# Reading a nanobody's interface, one mutant at a time

The target is a YrhB domain-containing protein from Chromobacterium violaceum.

Target sequence: MKVEDALVMARDYIAKNIPPSSNGGRFVIVLDGIAEEDDGWFFPYQTEKFLETKDLQFSVVGNWPVFVSKDGRIGLRRFGAPFSPKLEE

Starting nanobody, numbered sequentially along the chain: QVQLVESGGGLVQSGDSLRLSCTASGRISSYSVVGWYRQAPGKRRELVADIIGEDGTNYADSVKGRFTISRDNTKDTVYLQMNSLKPEDTAVYYCNAKDLRRRRSYWGKGTQVTVSS

Here is the predicted structure of the unmutated complex.
Amino acid sequence: MKVEDALVMARDYIAKNIPPSSNGGRFVIVLDGIAEEDDGWFFPYQTEKFLETKDLQFSVVGNWPVFVSKDGRIGLRRFGAPFSPKLEE
Amino acid sequence: QVQLVESGGGLVQSGDSLRLSCTASGRISSYSVVGWYRQAPGKRRELVADIIGEDGTNYADSVKGRFTISRDNTKDTVYLQMNSLKPEDTAVYYCNAKDLRRRRSYWGKGTQVTVSS
Repeated sequence: MKVEDALVMARDYIAKNIPPSSNGGRFVIVLDGIAEEDDGWFFPYQTEKFLETKDLQFSVVGNWPVFVSKDGRIGLRRFGAPFSPKLEE
Repeated sequence: QVQLVESGGGLVQSGDSLRLSCTASGRISSYSVVGWYRQAPGKRRELVADIIGEDGTNYADSVKGRFTISRDNTKDTVYLQMNSLKPEDTAVYYCNAKDLRRRRSYWGKGTQVTVSS
């Protein structure tokens, strides 16, 4: 799997699974924050309005990045934690 | 390394359309993500639209339904069709090409778009 394919998957995952913030709008992947591990990629995301304004009232904290494994599994994964393919409901 | 040259900016009135072009000096298809950002006075540079591969388009909420990104790989060119322009669309518009594997990003010099009411 290529990182471009993983990015398409990660954007789709966010659109389907992570509802927009009530005051910050939809969530957008921070492209400059994409990190590669041996087994996949982390895709951090933040509200569109925070990225536009840097006004902290629109930011979210504690959200785990989307992780896409090189074998095609996807879910939320805390950096430094073991990957689990389960989606948290 | 790629050079990106934007064109098509200008001064227009609210409700008008413009089409921006970004021509790359190399193969635009070799980059992971290509797209458009904008920066208004006193604001940060923000994403307007980008495209991954052939059809992975993504738009800022503020431009959805009004702007369309497209690419022509035979001309190594990325377009931004901007319809129903508003004064808040006034900004310098920048073309960007990212190589995610090499973690490199290339920027054009920008083209000014000014929308008067």

All structures and effects described here come from computation and have not been measured.

## 1. Ile52Phe

How would you characterise the effect of the nanobody replacement Ile52Phe? Predicted binding is greatly impaired relative to the parent, the best design so far. Ile52, in CDR2, rests against a helical stretch of the target made of Glu4, Leu7, Val8 and Arg11. The mutant cannot be placed reliably, which suggests that a rigid ring needs more room than this site offers.

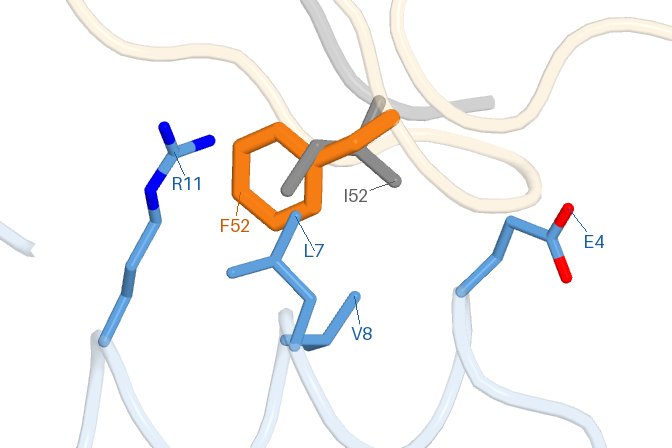
Ile52Phe beside target Glu4, Leu7, Val8 and Arg11, with the old side chain gray, the new one orange and the target's residues blue. These views use one predicted model apiece and draw its polar contacts as dashes; only those that persist from model to model count as bonds in the text.

## 2. Ser32Phe/Ile52Phe/Asn58Tyr

True or false: would Ser32Phe/Ile52Phe/Asn58Tyr raise affinity? False; predicted affinity falls steeply. In the parent, Ser32 of CDR1 hydrogen-bonds to target Glu4, while Asn58 of CDR2 lies against target Arg11 and hydrogen-bonds to Arg26. No dependable pose emerges. Ile52Phe is already very costly alone, so we learn little about the other two rings.

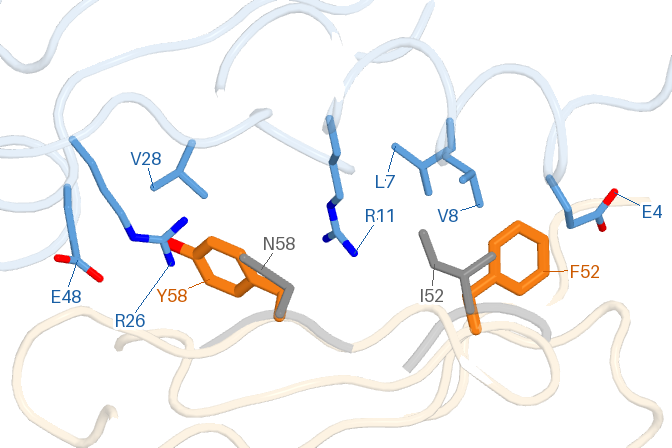
Ile52Phe and Asn58Tyr, overlaid on the parent's pose, near target Glu4, Arg11 and Arg26.

## 3. Tyr31Asn

Would Tyr31Asn make the nanobody better or worse at binding? Neither, the prediction says, so the parent stays. Tyr31 in CDR1 has no consistent partner, and asparagine only grazes target Val3 and Glu4. Other contacts shuffle: Ser30 takes over Ser32's hydrogen bond to target Glu4, Val33 meets target Leu31, Arg103 bonds to the backbone of target Ile34, and Ile52 leaves target Val8. Gains and losses apparently balance.

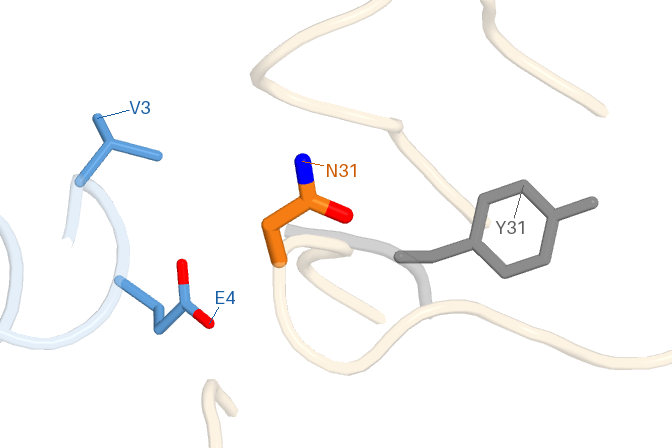
Tyr31Asn near target Val3 and Glu4, with the parent overlaid on the mutant's pose.

## 4. Arg101Lys

Would you expect Arg101Lys to loosen the nanobody's hold? Yes, the modelled hold loosens. Arg101 in CDR3 forms a salt bridge with target Glu4 and lies against Lys2, despite their shared positive charge. Lysine keeps the charge but loses those contacts and merely brushes target Val3. It may retain the repulsion from Lys2 without the compensating bridge.

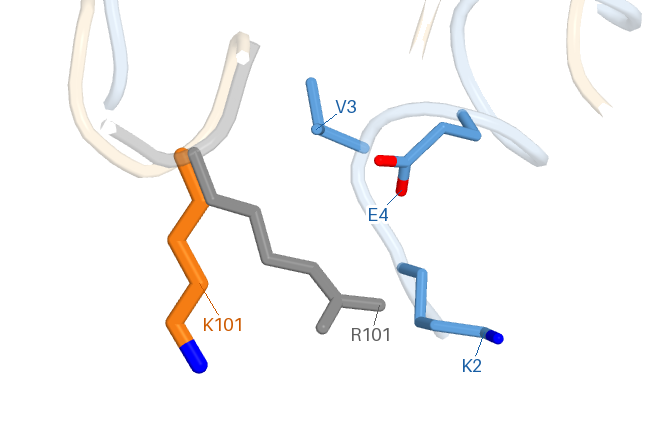
Arg101Lys beside target Lys2, Val3 and Glu4.

## 5. Arg101Trp

What binding outcome does Arg101Trp give? Predicted binding is severely impaired. Tryptophan cannot reproduce arginine's salt bridge to target Glu4, and the mutant finds no convincing position. Its broad, stiff ring is plausibly a poor fit at this charged spot.

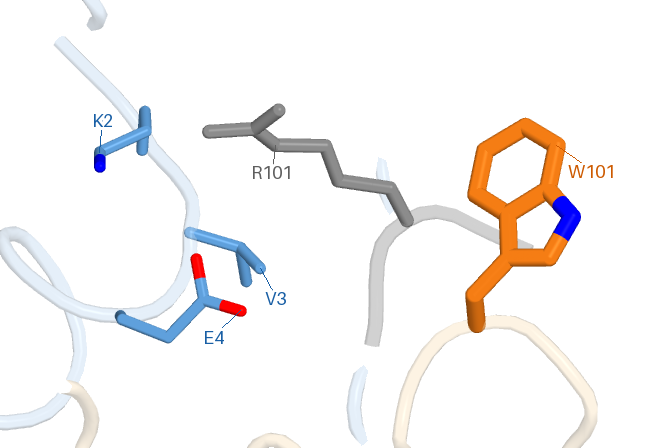
Arg101Trp beside target Lys2, Val3 and Glu4.

## 6. Ile52Trp

Is it true that Ile52Trp boosts affinity? No, computed affinity drops sharply. Isoleucine's snug fit against target Glu4, Leu7, Val8 and Arg11 gives way to an uncertain pose. A second aromatic replacement with the same result strengthens the case that space here is limited.

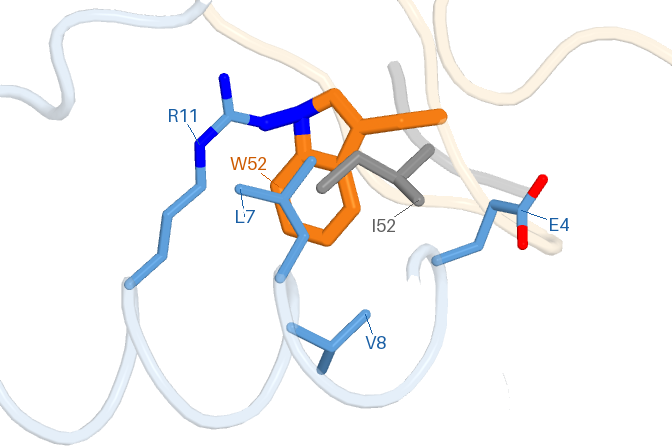
Ile52Trp against target Glu4, Leu7, Val8 and Arg11.

## 7. Ser32Arg

Suppose we make Ser32Arg: does the nanobody gain or lose affinity? It is predicted to lose a great deal. Arginine might seem a natural partner for target Glu4, yet no trustworthy pose appears. Serine is small and already touches that glutamate, so a long side chain probably struggles to fit in the parent's arrangement.

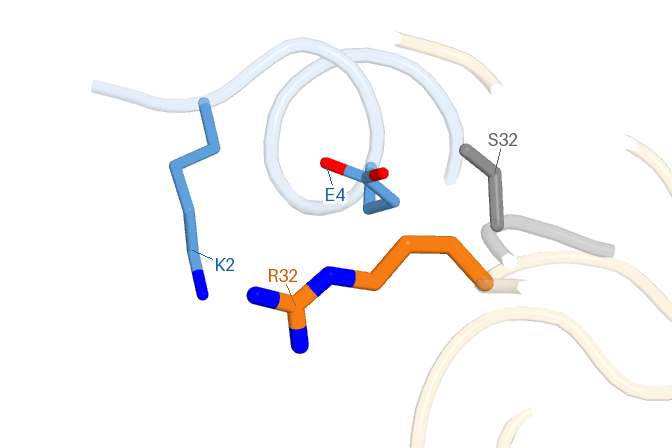
Ser32Arg, overlaid on the parent's pose, near target Lys2 and Glu4.

## 8. Asn58Arg

Should Asn58Arg weaken the nanobody's grip? Yes, the computed grip weakens. Neutral Asn58 contacts target Arg11 and Arg26, and the replacement would put a third positive charge between them. Repulsion is a reasonable explanation, though the mutant's pose is too uncertain to confirm it.

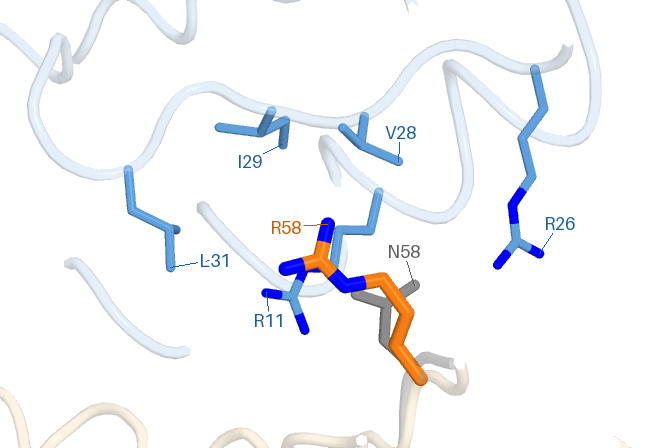
Asn58Arg among target Arg11, Arg26 and Val28.

## 9. Ser32Lys/Asp50Val/Arg101His

How does Ser32Lys/Asp50Val/Arg101His affect binding? Predicted binding is essentially unchanged, and the parent is retained. The mutant gives up Ser32's hydrogen bond and Arg101's salt bridge to target Glu4, plus the salt bridge from Asp50 in CDR2 to target Arg11.

It also docks differently. Lys32 lightly touches target Val3 and Glu36, Val50 grazes Leu31, and His101 skims Glu36, Glu37 and Asp38. A similar outcome in another pose does not show that the original contacts are dispensable.

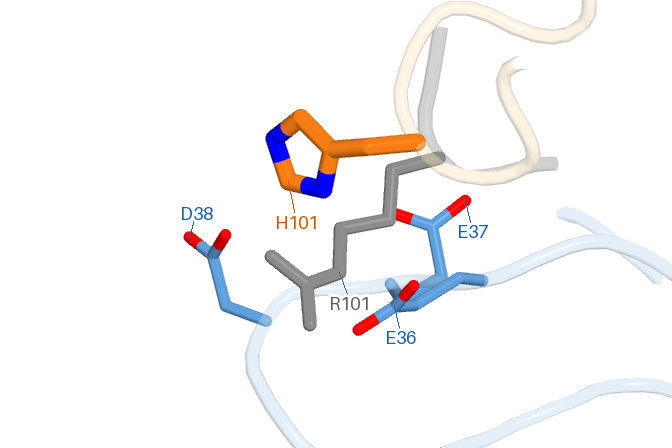
Arg101His near target Glu36, Glu37 and Asp38, with the parent overlaid on the mutant's pose.

## 10. Asn58Phe/Arg101Glu/Ser105Asn

True or false: does Asn58Phe/Arg101Glu/Ser105Asn increase affinity? True; predicted affinity rises, and this mutant becomes the parent. Phe58 trades a hydrogen bond for packing against target Arg11, Arg26 and the strand residue Val28. An aromatic face can suit both the flat ends of arginines and a hydrophobic valine.

In CDR3, Asn105 hydrogen-bonds to target Asp32, where serine had no lasting contact, and Arg103 gains a bond to the backbone of target Ile34. Glu101 only brushes target Val3, so the old salt bridge to Glu4 is not essential here. The three replacements arrive together, and none can claim the gain alone.

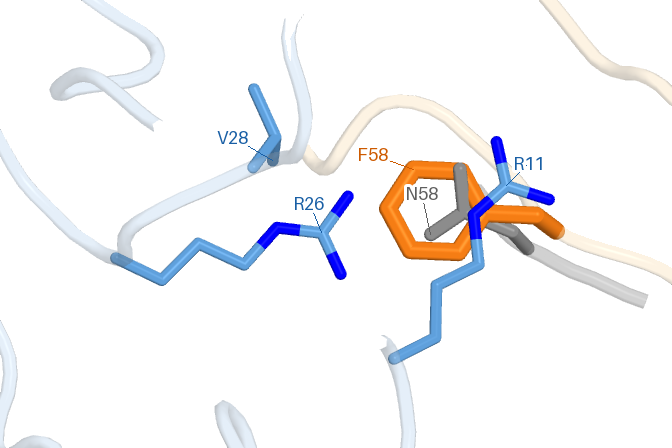
Asn58Phe against target Arg11, Arg26 and Val28.

## 11. Gly56Ser

Does Gly56Ser leave the nanobody a stronger or a weaker binder? Stronger, according to the model, and Ser56 is carried forward. Glycine at this CDR2 position makes no regular contact, and serine just reaches target Val8. So light a touch hardly explains the gain, although serine might also steady the loop.

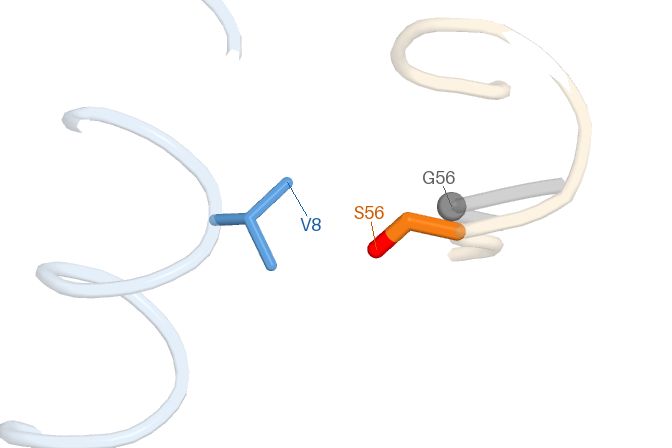
Gly56Ser near target Val8.

## 12. Glu54Ser

Would you expect Glu54Ser to loosen the hold? No, the predicted hold is about the same, and the parent keeps Glu54. Neither side chain at this CDR2 position engages the target consistently, so removing the charge appears to matter little.

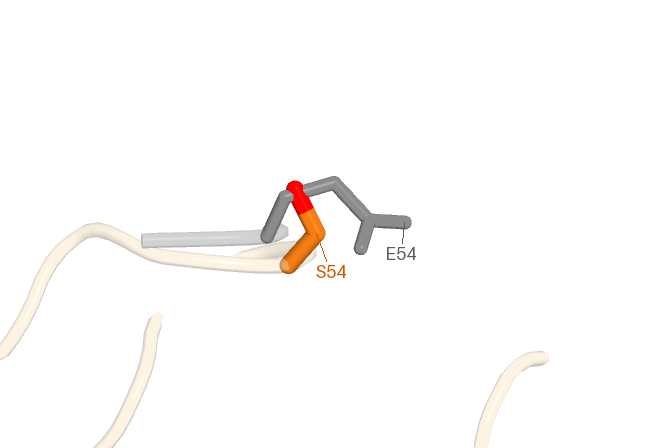
Glu54Ser, with no target residue near enough to be shown.

## 13. Ser56Phe/Phe58Trp/Leu100Trp

How would you describe the outcome of Ser56Phe/Phe58Trp/Leu100Trp? Modelled binding is heavily impaired. In the parent, Ser56 grazes target Val8, Phe58 covers Arg11, Arg26 and Val28, and Leu100 of CDR3 nestles against target Val3 and Ile34. All three side chains grow, and the pose becomes unreliable. Crowding is likely, but we cannot say where.

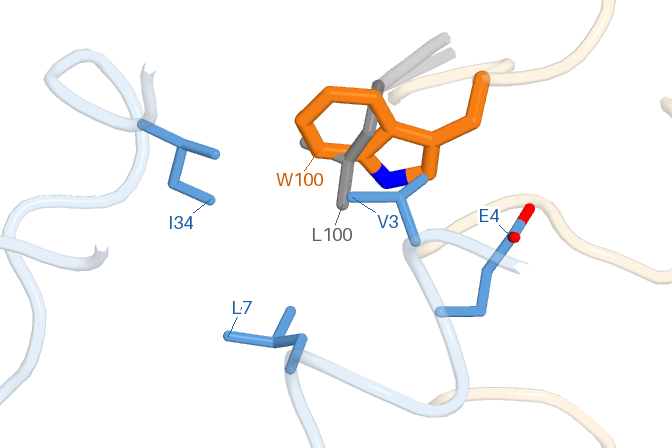
Leu100Trp, overlaid on the parent's pose, near target Val3, Glu4, Leu7 and Ile34.

## 14. Ile52Tyr/Phe58Glu/Leu100Trp

Is it true that Ile52Tyr/Phe58Glu/Leu100Trp raises affinity? No, predicted affinity plunges, and the mutant has no credible pose. Glutamate at 58 could in principle pair with the target's arginines, but it sacrifices the ring lying over Val28. Meanwhile Trp100 enlarges the side chain facing target Val3 and Ile34. Given the earlier rings at 52, Tyr52 alone might account for the loss.

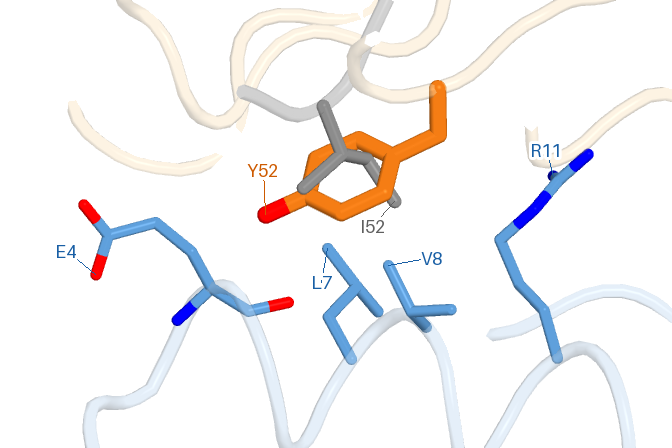
Ile52Tyr against target Glu4, Leu7, Val8 and Arg11.

## 15. Ser32Ala/Phe58Met/Leu100Ile

With Ser32Ala/Phe58Met/Leu100Ile, would the nanobody hold its target more tightly or less? Far less, by prediction. Ala32 still touches target Glu4 but cannot hydrogen-bond through its side chain. Met58 reaches the same three target residues as phenylalanine, while Ile100 keeps target Ile34 and loses Val3.

Framework Asp61 also loses its packing on target Arg26 and its backbone hydrogen bond to Glu48. Several modest losses may add up, though their shares cannot be separated.

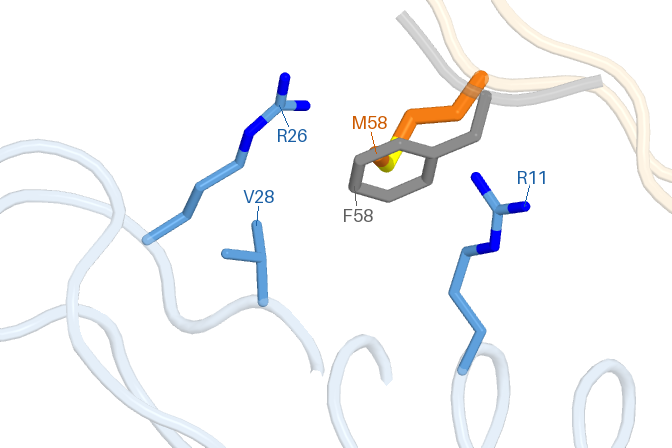
Phe58Met against target Arg11, Arg26 and Val28.

## 16. Val33Asp/Lys98Phe

Do you expect Val33Asp/Lys98Phe to slacken the grip? Yes, the modelled grip slackens greatly, leaving no well-defined pose. Val33 in CDR1 lightly touches target Leu7, and Lys98 in CDR3 lies along target Leu31 while forming a salt bridge with Asp32. The mutant puts a charge near a hydrophobic residue and removes a charge pair, and either could be costly.

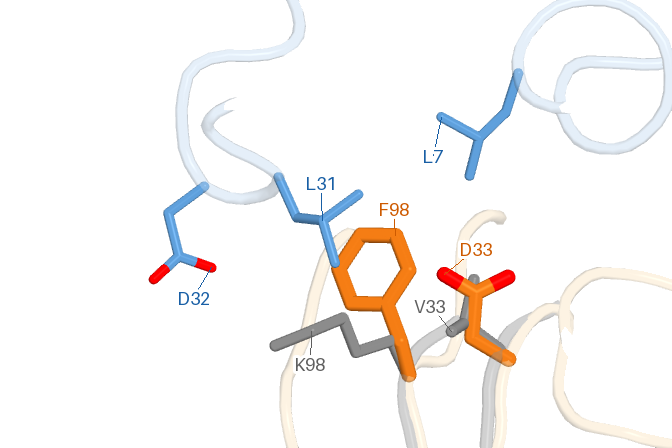
Val33Asp and Lys98Phe, overlaid on the parent's pose, near target Leu7, Leu31 and Asp32.

## 17. Ile52Thr/Asp55Gly

What is the binding outcome of Ile52Thr/Asp55Gly? Predicted binding improves, and both replacements pass to the new parent. Threonine is branched like isoleucine but smaller and more polar, and it only skims target Glu4 and Val8. Position 55 in CDR2 has no stable contact before or after, and Ser32 loses its hydrogen bond to target Glu4.

Fewer contacts do not explain a gain. Threonine may relieve crowding, or glycine may let the loop turn more easily, but neither is tested alone.

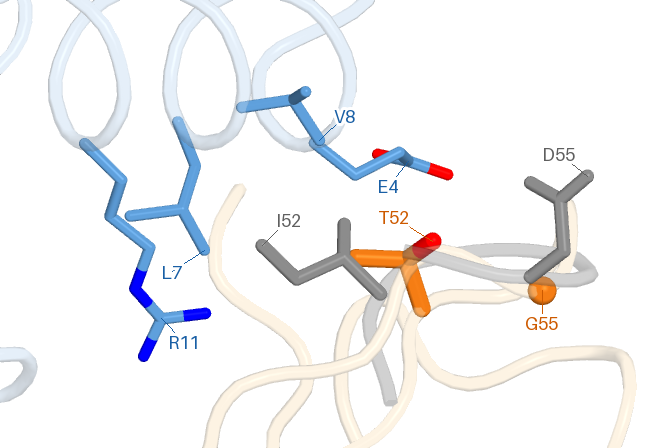
Ile52Thr and Asp55Gly near target Glu4, Leu7, Val8 and Arg11.

## 18. Ser32Val/Asn105Gly

True or false: will Ser32Val/Asn105Gly boost affinity? False; computed affinity falls a long way. Val32 makes only glancing contact with target Glu4, against which serine sits closely, and Gly105 loses the hydrogen bond to target Asp32. Tyr31 gains a contact with target Lys2, evidently not enough to compensate. Either replacement, or both, may be responsible.

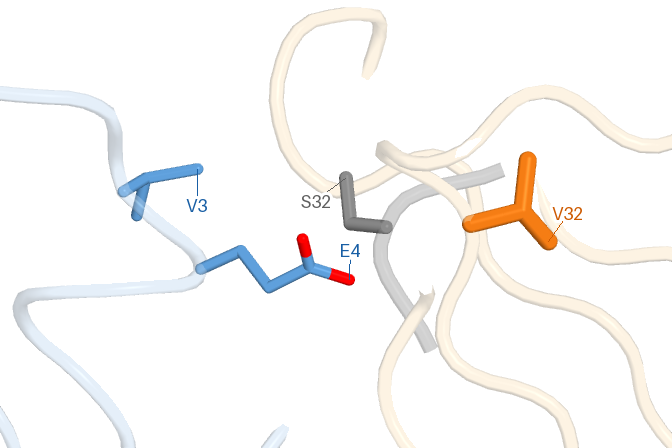
Ser32Val near target Val3 and Glu4.

## 19. Ser32Phe/Thr52Phe/Phe58Tyr

Would Ser32Phe/Thr52Phe/Phe58Tyr bind better or worse than the parent? Much worse, the model predicts, with no pose worth trusting. Rings replace the two small side chains facing target Glu4, and a hydroxyl joins the ring over target Arg11, Arg26 and Val28. Bulk at 32 and 52 is the likelier cause, so tyrosine at 58 remains unresolved.

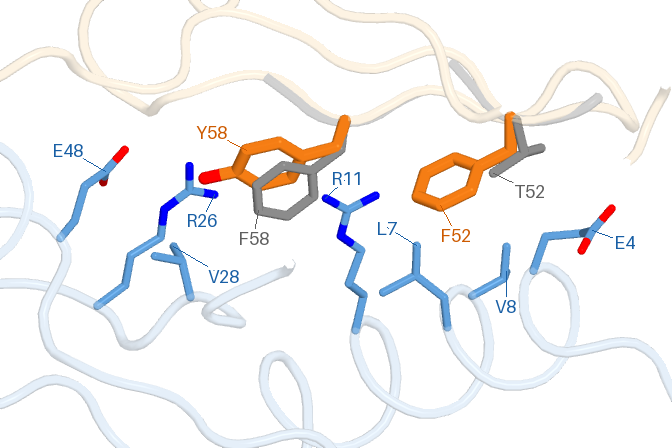
Thr52Phe and Phe58Tyr, overlaid on the parent's pose, near target Glu4, Val8, Arg11 and Arg26.

## The resulting design

The best design overall carries Ile52Thr/Asp55Gly/Gly56Ser/Asn58Phe/Arg101Glu/Ser105Asn. It is predicted to bind far better than the starting nanobody, with a confidently modelled interface.

Final sequence: QVQLVESGGGLVQSGDSLRLSCTASGRISSYSVVGWYRQAPGKRRELVADITGEGSTFYADSVKGRFTISRDNTKDTVYLQMNSLKPEDTAVYYCNAKDLERRRNYWGKGTQVTVSS

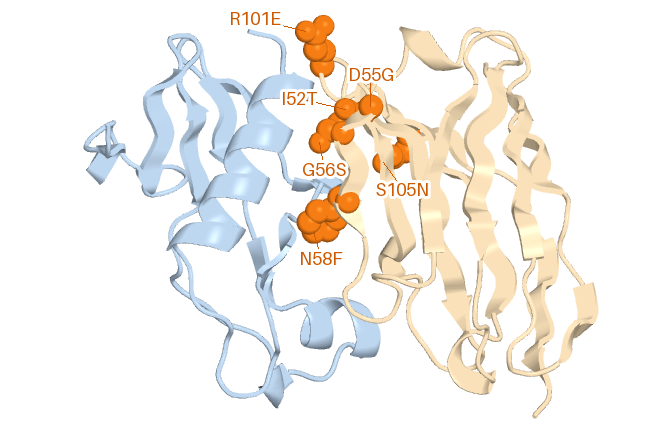
The whole final complex, with the target pale blue, the nanobody pale orange and the side chains that differ from the start as orange spheres.

## What this target wants

The predictions favor a neutral aromatic ring, phenylalanine, at nanobody position 58, spanning target Arg11, Arg26 and Val28. Around it, Asp50 pairs with target Arg11, while Asp61 and the backbone of Tyr59 hold target Arg26. In CDR3, the favored designs use positive Lys98 and polar Asn105 to engage target Asp32, and hydrophobic Leu100 to cover Val3 and Ile34. Much of this evidence comes from combined replacements, so individual contributions remain uncertain.

Facing the target helix that bears Glu4 and Val8, the predictions favor compact side chains: serine at 32, threonine or isoleucine at 52, and serine at 56. They argue against rings at 52, arginine at 32 or 58, and lysine or tryptophan at 101, where the best design has glutamate and needs no salt bridge.